Tuning a nanobody against a bacterial RNA-binding protein

The target is an RNA-binding protein from unclassified Elusimicrobiota, possibly a single domain of it: MAITPGSDVIEFLKKKLGLDEKIMVLPAVWEKVLGPLAAGAEITGIKSGQLLVDVVSSAHFQEITLRRREIINKINQHFGRERVVRDIKIRIKQTEA

The starting binder is a nanobody: QVQLVESGGGLVQAGGSLRLSCAASGRTSLIVILGWFRQAPGKEREFVAAIIRLVSDTYYADSVKGRFTISRDNAKNTVYLQMNSLKPEDTAVYYCAAIAAGPKDLTRPESYDYWGQGTQVTVSS

The predicted pose of the binder on its target:
């Protein structure tokens, strides 16, 4: 028998990857949708469809807020009919000095 | 580029506990899975635990279930492995590893794009 630390994990992942596969590509989709804006806007999590985003400046905050509906729609278009992202919650990341 | 740095290894008595840390730096926004592997001398590198960064779902090898807990601190770009009820067979070099973008088998070392240098854990009887 091939080695099995993880054989049950492999089978569990195969079942779950249909859903988790979408989550695993979300960072790449984010960069594609935002283009250059993504350099100052990092996704940090997703909870119940709310995408959590840290931005480096108020300019990034304003731009994403203005484009919020467009960004959500474009992200979800990568996933067909599934509404993976329902909302974006944005936090400006404080600089230390 | 992503850099991973492990810490927290050491010598501990059987039945004891250790907490390993893995600090990630660089382009961490593309990381989708953070995991721990271990390798004892003369053995293959073995999957221990993994966490999906954005949703915090966790996965464990059967040999560590109930004893080890993987967690993360998003504010510090750090993932942890809490190891309780340690046994001599847990003795190994523990590696932090990361998968960037795309679905992959998280239990296979070949799936991981970035690796730390390892931290030694030694459990004495």
């Amino acid at each position: 028998m091939a080695i099995t630390p993880g054989s049950d994990v492999i089978e569990f992942l195969k079942k779950k990857l249909g859903l988790d596969e979408k989550i695993m590509v979300l960072p790449a989709v984010w960069e594609k949708v935002l283009g250059p804006l993504a350099a100052g806007a990092e996704i940090t999590g997703i909870k119940s469809g709310q995408l959590l985003v840290d931005v480096v400046s108020s300019a990034h905050f304003q731009e994403i807020t203005l484009r919020r509906r467009e960004i959500i729609n474009k992200i979800n278009q990568h996933f067909g009919r599934e509404r993976v992202v329902r909302d974006i919650k944005i936090r400006i990341k404080q600089t230390e000095a | 580029q992503v850099q991973l740095v492990e810490s927290g290894g050491g010598l501990v008595q059987a039945g004891g506990s250790l907490r390993l840390s893995c600090a990630a730096s660089g382009r961490t926004s593309l990381i989708v899975i953070l995991g721990w592997f271990r390798q004892a001398p003369g053995k293959e590198r073995e999957f221990v635990a993994a966490i999906i960064r954005l949703v915090s779902d966790t996965y464990y090898a059967d040999s560590v279930k109930g004893r080890f807990t993987i967690s993360r601190d998003n504010a510090k770009n750090t993932v942890y492995l809490q190891m309780n009820s340690l046994k001599p067979e847990d003795t190994a070099v523990y590696y932090c590893a990361a998968i960037a973008a795309g679905p992959k088998d998280l239990t296979r070392p070949e799936s991981y794009d970035y690796w730390g240098q390892g931290t030694q854990v030694t459990v004495s009887s």

The site combines a largely hydrophobic helical surface, including target L13, I23, M24 and P27, with a strand running from E42 to I46. Target D20, E21 and E31 add negative charge. The nanobody sets CDR1 near P27, CDR2 between helix and strand, and CDR3 beside E21. Numbering is sequential along each chain, with no antibody scheme.

Every structure and outcome here is computed, and none is measured. Each variant is built on the baseline, the best design so far, and compared with it.

The first variant, D57P with P103G, scores level with the baseline. P57 removes an acid that sits uncomfortably close to target D20, while G103 gives up proline's contact with target E21 and only grazes M24. The nanobody also moves, and its Y59 loses a hydrogen bond to D20. Gains and losses may cancel, and neither mutation is kept.

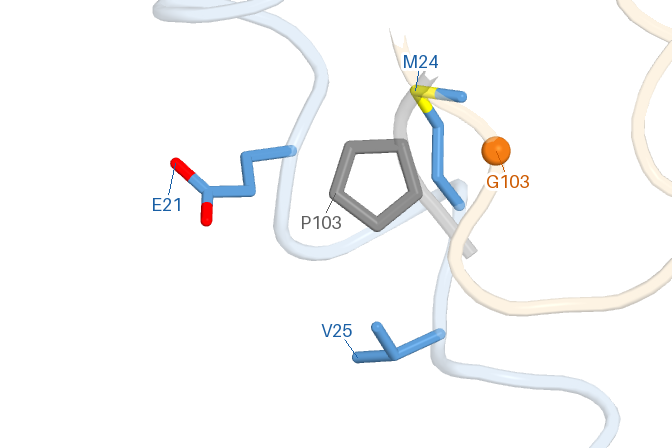
P103G near target E21, M24 and V25, with the old side chain gray, the new one orange and target residues blue. Each close-up shows one of several predicted models, with close polar atoms joined by dashes; the text counts only contacts that most of the models share.

L54I, D105T and L106M together give a poorer predicted binder, with no reliable placement on the target. Baseline L54 nestles among target I23, L26, P27 and I43 to G45, and forms a backbone hydrogen bond with I46. The other two positions lack stable contacts. That makes L54I a natural suspect, but this variant cannot establish the cause.

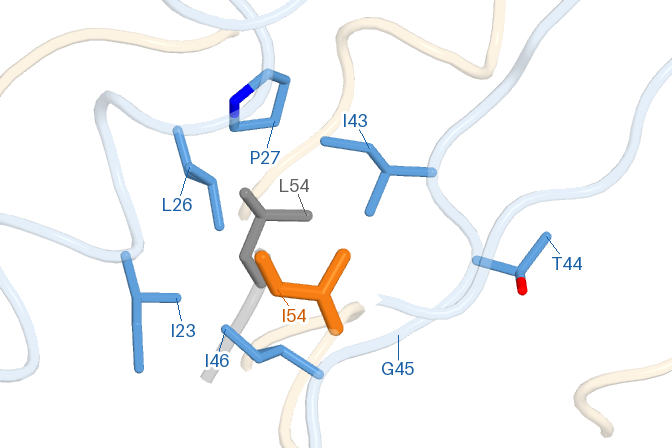
L54I with target I23, L26, P27 and I43 to I46.

Pairing L54I with I52F leaves the score essentially unchanged. I54 keeps the backbone bond and most of leucine's neighbors, losing target L26, while the larger F52 adds target I23 to its contacts with D20 and M24. Isoleucine can therefore fit at 54, at least alongside F52. The baseline stays.

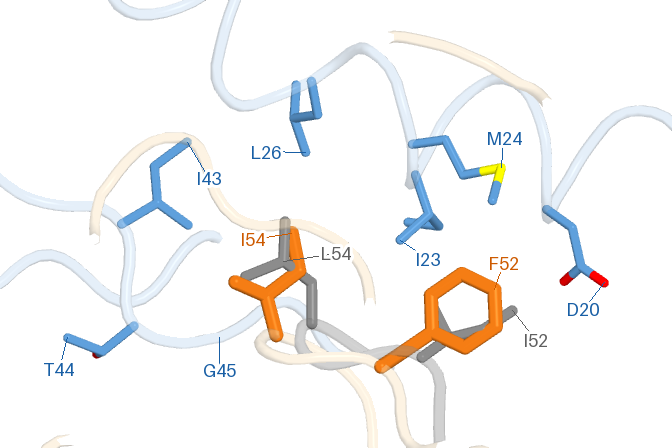
L54I and I52F with target D20, I23, M24, L26 and I43 to G45.

The combination of I52N, R53Y and T107V is expected to be a much weaker binder, and its position is uncertain. In the baseline, I52 rests against target D20 and M24, and R53 donates a hydrogen bond to the backbone of target I43. Losing both a hydrophobic side chain and arginine's reach could loosen CDR2. T107 has no lasting contact to lose.

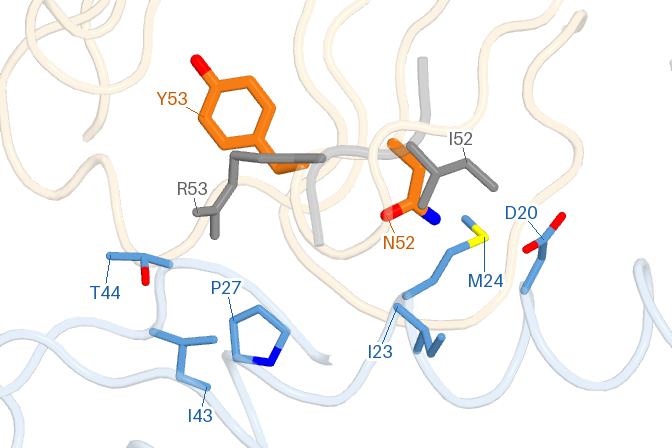
I52N and R53Y with target D20, I23, M24, P27, I43 and T44.

With T28V, L54V and D105A, the design scores far below the baseline and cannot be docked convincingly. T28 only brushes target E42, and D105 has no regular partner. The shorter valine plausibly underfills the space that L54 occupies between helix and strand, though it is not tested alone.

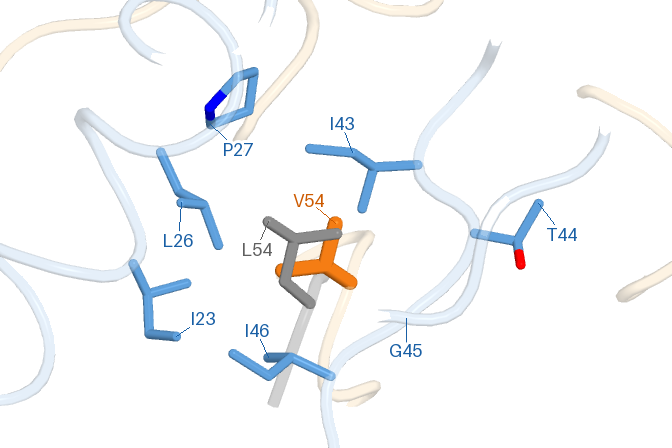
L54V with target I23, L26, P27 and I43 to I46.

L30G plus D57G is inferior by the score, again without a trustworthy complex. Glycine removes the side chain that L30 lays against target P27 and E31, and it makes both loops more flexible. These costs may outweigh any relief from taking D57's charge away from target D20.

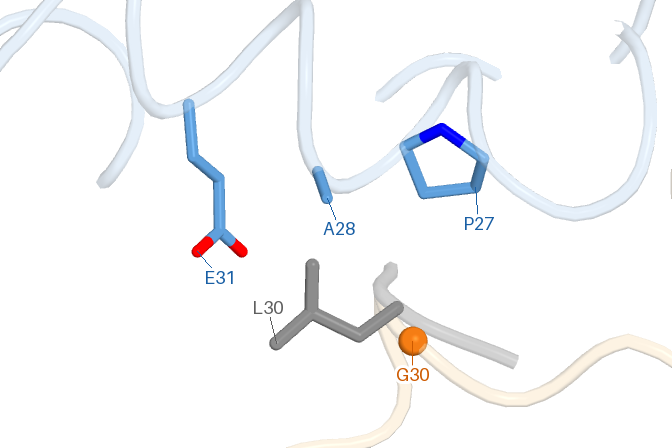
L30G with target P27, A28 and E31.

R27F and D105E make no appreciable difference to the score. R27 only skims target E31 at this stage, and F27 finds no consistent partner. The longer E105 just reaches target L17. So little changes at the interface that a tie makes sense, and neither is kept.

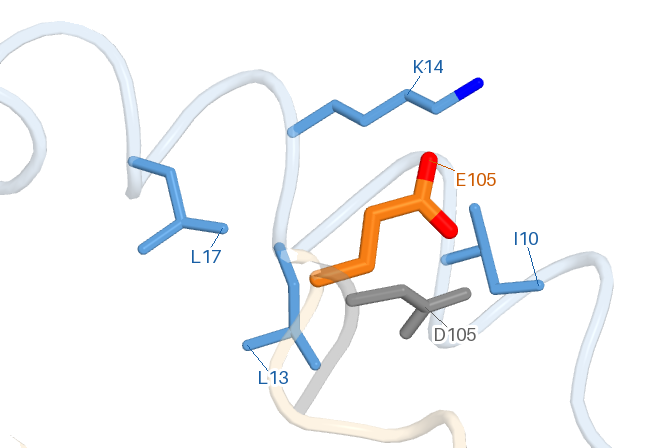
D105E with target I10, L13, K14 and L17.

A variant carrying L30E, Y59R and G102R is a far poorer predicted binder, with no dependable structure. L30E puts an acid beside target E31. Y59R removes a ring that touches target L13 and hydrogen bonds to D20, and G102R brings bulk close to target M24 and V25. Any of the three could be responsible.

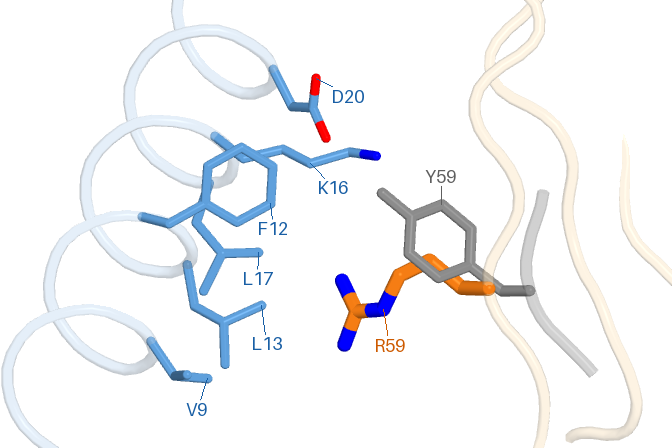
Y59R with target V9, F12, L13, K16, L17 and D20.

D105E with T107R scores about the same as the baseline. Neither position holds a contact before or after, so the added positive charge has no evident partner. Nanobody P103 loses its contact with target E21 at little apparent cost. The starting design remains the baseline.

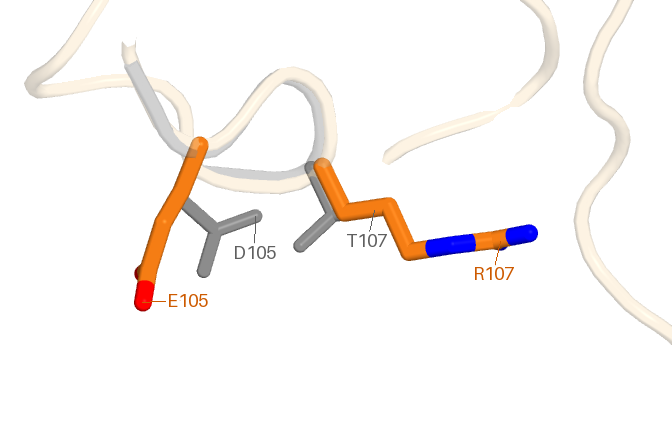
D105E and T107R, with the old binder overlaid on the new pose and no target residue close enough to draw.

S29G and P103I yield a better predicted binder. G29 has only slight contact with target P27 and E42, where serine rested against E42, and I103 keeps proline's contact with target E21. Nanobody L30 gains target A28, while I52 and Y59 both let go of D20. A more pliable CDR1 or a larger hydrophobic group in CDR3 could explain the gain. Both mutations enter the baseline.

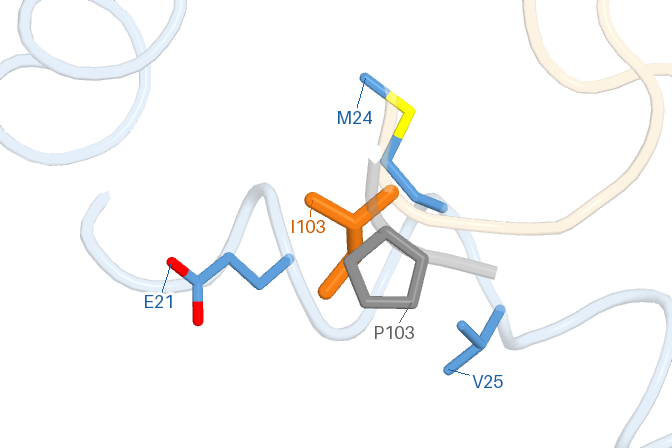
P103I with target E21, M24 and V25.

Adding I31T, I33V and L106P is superior by the score. T31 loses a faint contact with target P27, and V33 draws back from M24, but P106 meets target L17, which leucine did not engage. The nanobody resettles so that Y59 lies against L17 and hydrogen bonds to its backbone, and I103 reaches target V25. Proline may shape CDR3 for this broader hydrophobic fit. All three carry forward.

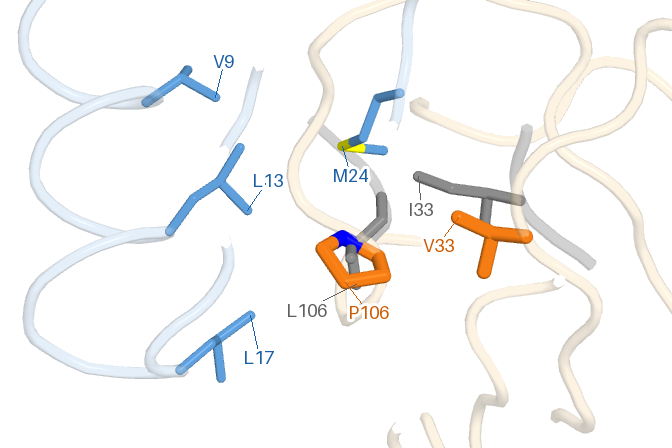
L106P and I33V with target V9, L13, L17 and M24.

R27Y with the reversion P106L scores far below the new baseline. R27 by now forms a salt bridge with target E31, which tyrosine replaces with an ordinary hydrogen bond. L106 loses target L17, and nanobody I52 and D105 lose target L19 and F12, respectively. The result fits a role for P106, though the lost salt bridge could matter too, since the earlier R27F tie came before it formed.

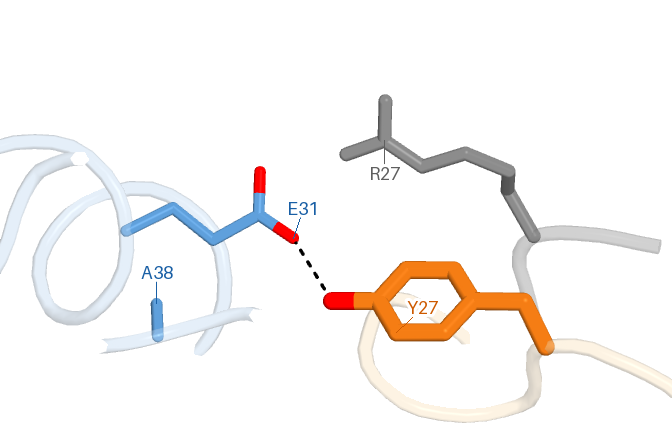
R27Y with target E31 and A38.

V32D, I52F and P106M are together expected to bind much more weakly, and the model finds no clear arrangement. Aspartate puts a charge where V32 covers target M24 and P27, a costly setting in which to shed water. Methionine replaces the proline against target L17. F52 was tolerated earlier, but I52 now touches target L19, so that tolerance may not transfer.

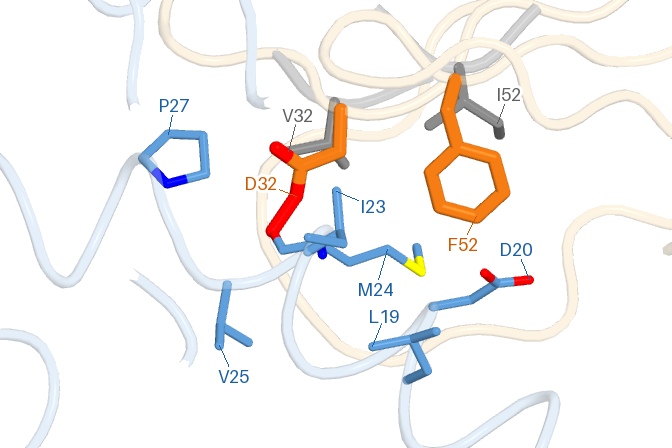
V32D and I52F with target L19, D20, I23, M24, V25 and P27.

The S56G and A100K variant is a better predicted binder. Neither position has a persistent target contact before or after, so the contacts do not explain the result. Glycine might ease the CDR2 turn, or lysine might complement the nearby acidic surface, but these are guesses. Both join the baseline.

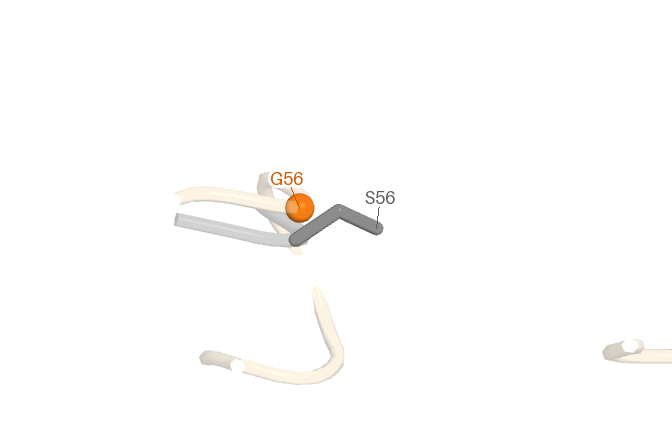
S56G, with no target residue close enough to draw.

L30P, G102R and D105E produce a design that is far inferior by the score and has no credible docking. Baseline L30 spans target P27, A28 and E31, and proline would shorten that reach and constrain the loop. G102 now makes a backbone hydrogen bond with target M24, an approach that may leave no room for arginine. D105 only grazes target F12 and L13, and glutamate there was tolerated earlier.

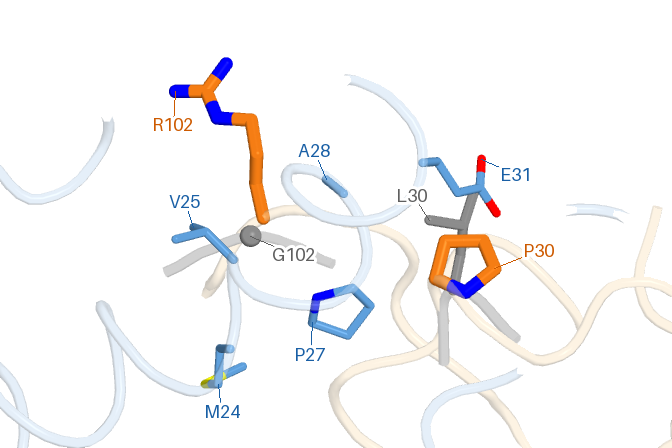
L30P and G102R with target M24, V25, P27, A28 and E31.

G29S, G102I and I103L make a far poorer predicted binder. S29 hydrogen bonds to target E31 and rests against E42, L103 trades target V25 for I10, L19 and M24, and nanobody Y59, D105 and P106 gain neighbors. However, I102 loses the backbone bond to target M24, and L54 loses target L26. The new contacts apparently cannot compensate for disturbing this close fit.

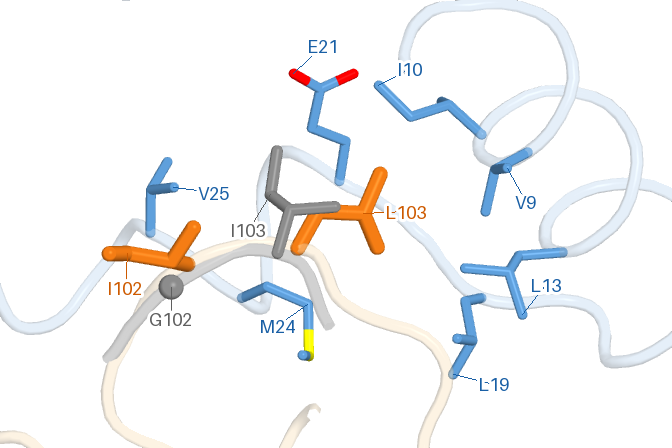
I103L and G102I with target V9, I10, L13, L19, E21, M24 and V25.

Introducing L54F, A101W and K104W sends the score far below the baseline and leaves the binding mode unresolved. L54 is already closely surrounded, A101 sits against target A28, and K104 lightly touches target L13 and M24. Large aromatic rings probably crowd one or more of these places.

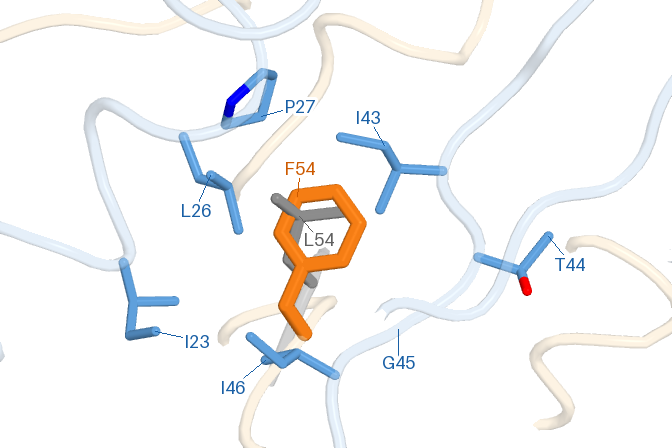
L54F with target I23, L26, P27 and I43 to I46.

V55T with I103P is expected to be a weaker binder. T55 keeps target I23 and adds a hydrogen bond to D20, while P103 retains target E21 and V25. The nanobody moves, bringing V33, I52 and D57 against target M24, D20 and K16, respectively, but L30 loses target P27, A28 and E31. That loss in CDR1 may outweigh the gains, and neither mutation is kept.

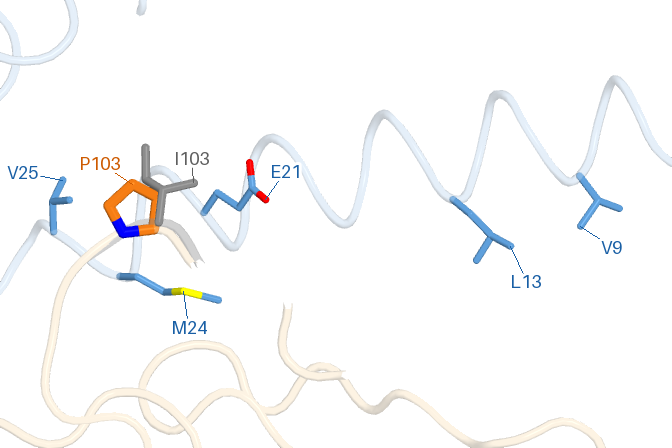
I103P with target V9, L13, E21, M24 and V25.

The best design carries S29G, I31T, I33V, S56G, A100K, P103I and L106P. It scores far above the start, and its interface is predicted with confidence: QVQLVESGGGLVQAGGSLRLSCAASGRTGLTVVLGWFRQAPGKEREFVAAIIRLVGDTYYADSVKGRFTISRDNAKNTVYLQMNSLKPEDTAVYYCAAIKAGIKDPTRPESYDYWGQGTQVTVSS

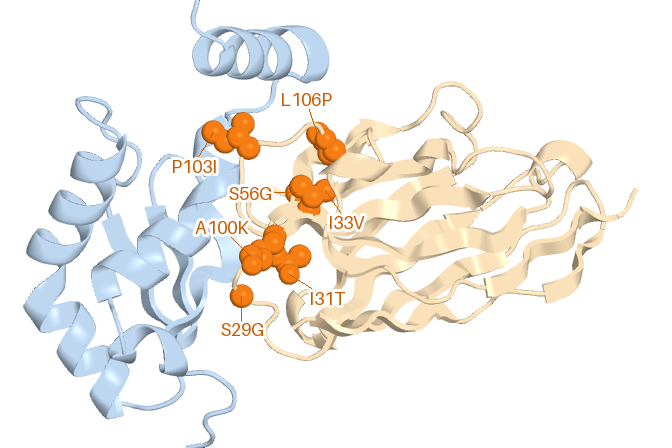
The final complex, with the target pale blue, the binder pale orange and side chains that differ from the start as orange spheres.

For this target, the predictions favor well-fitted hydrophobic side chains supported by backbone hydrogen bonds. Nanobody position 54 wants a medium aliphatic residue, leucine or possibly isoleucine, between target I23, L26, P27 and the strand, where its backbone bonds to I46. Nanobody I52 and V55 cover target L19 and I23, while L30 and V32 cover the surface around target P27.

In CDR3, the favored pattern is a small A101 against target A28, G102 bonded to the backbone of M24, I103 against E21 and V25, and P106 against L17. Nanobody Y59 supplies both a ring and a hydrogen bond for L17. Arginines at 27 and 53 pair with target E31 and E42, and R53 also bonds to the backbone of I43.

The predictions argue against acids at 30 or 32, losing the leucine at 30, bulk at 101 or 102, and valine or phenylalanine at 54. A hydrogen bond to target D20 appears dispensable, and extra contacts alone do not ensure a better score. Because every variant combines mutations, these preferences for individual positions remain inferences.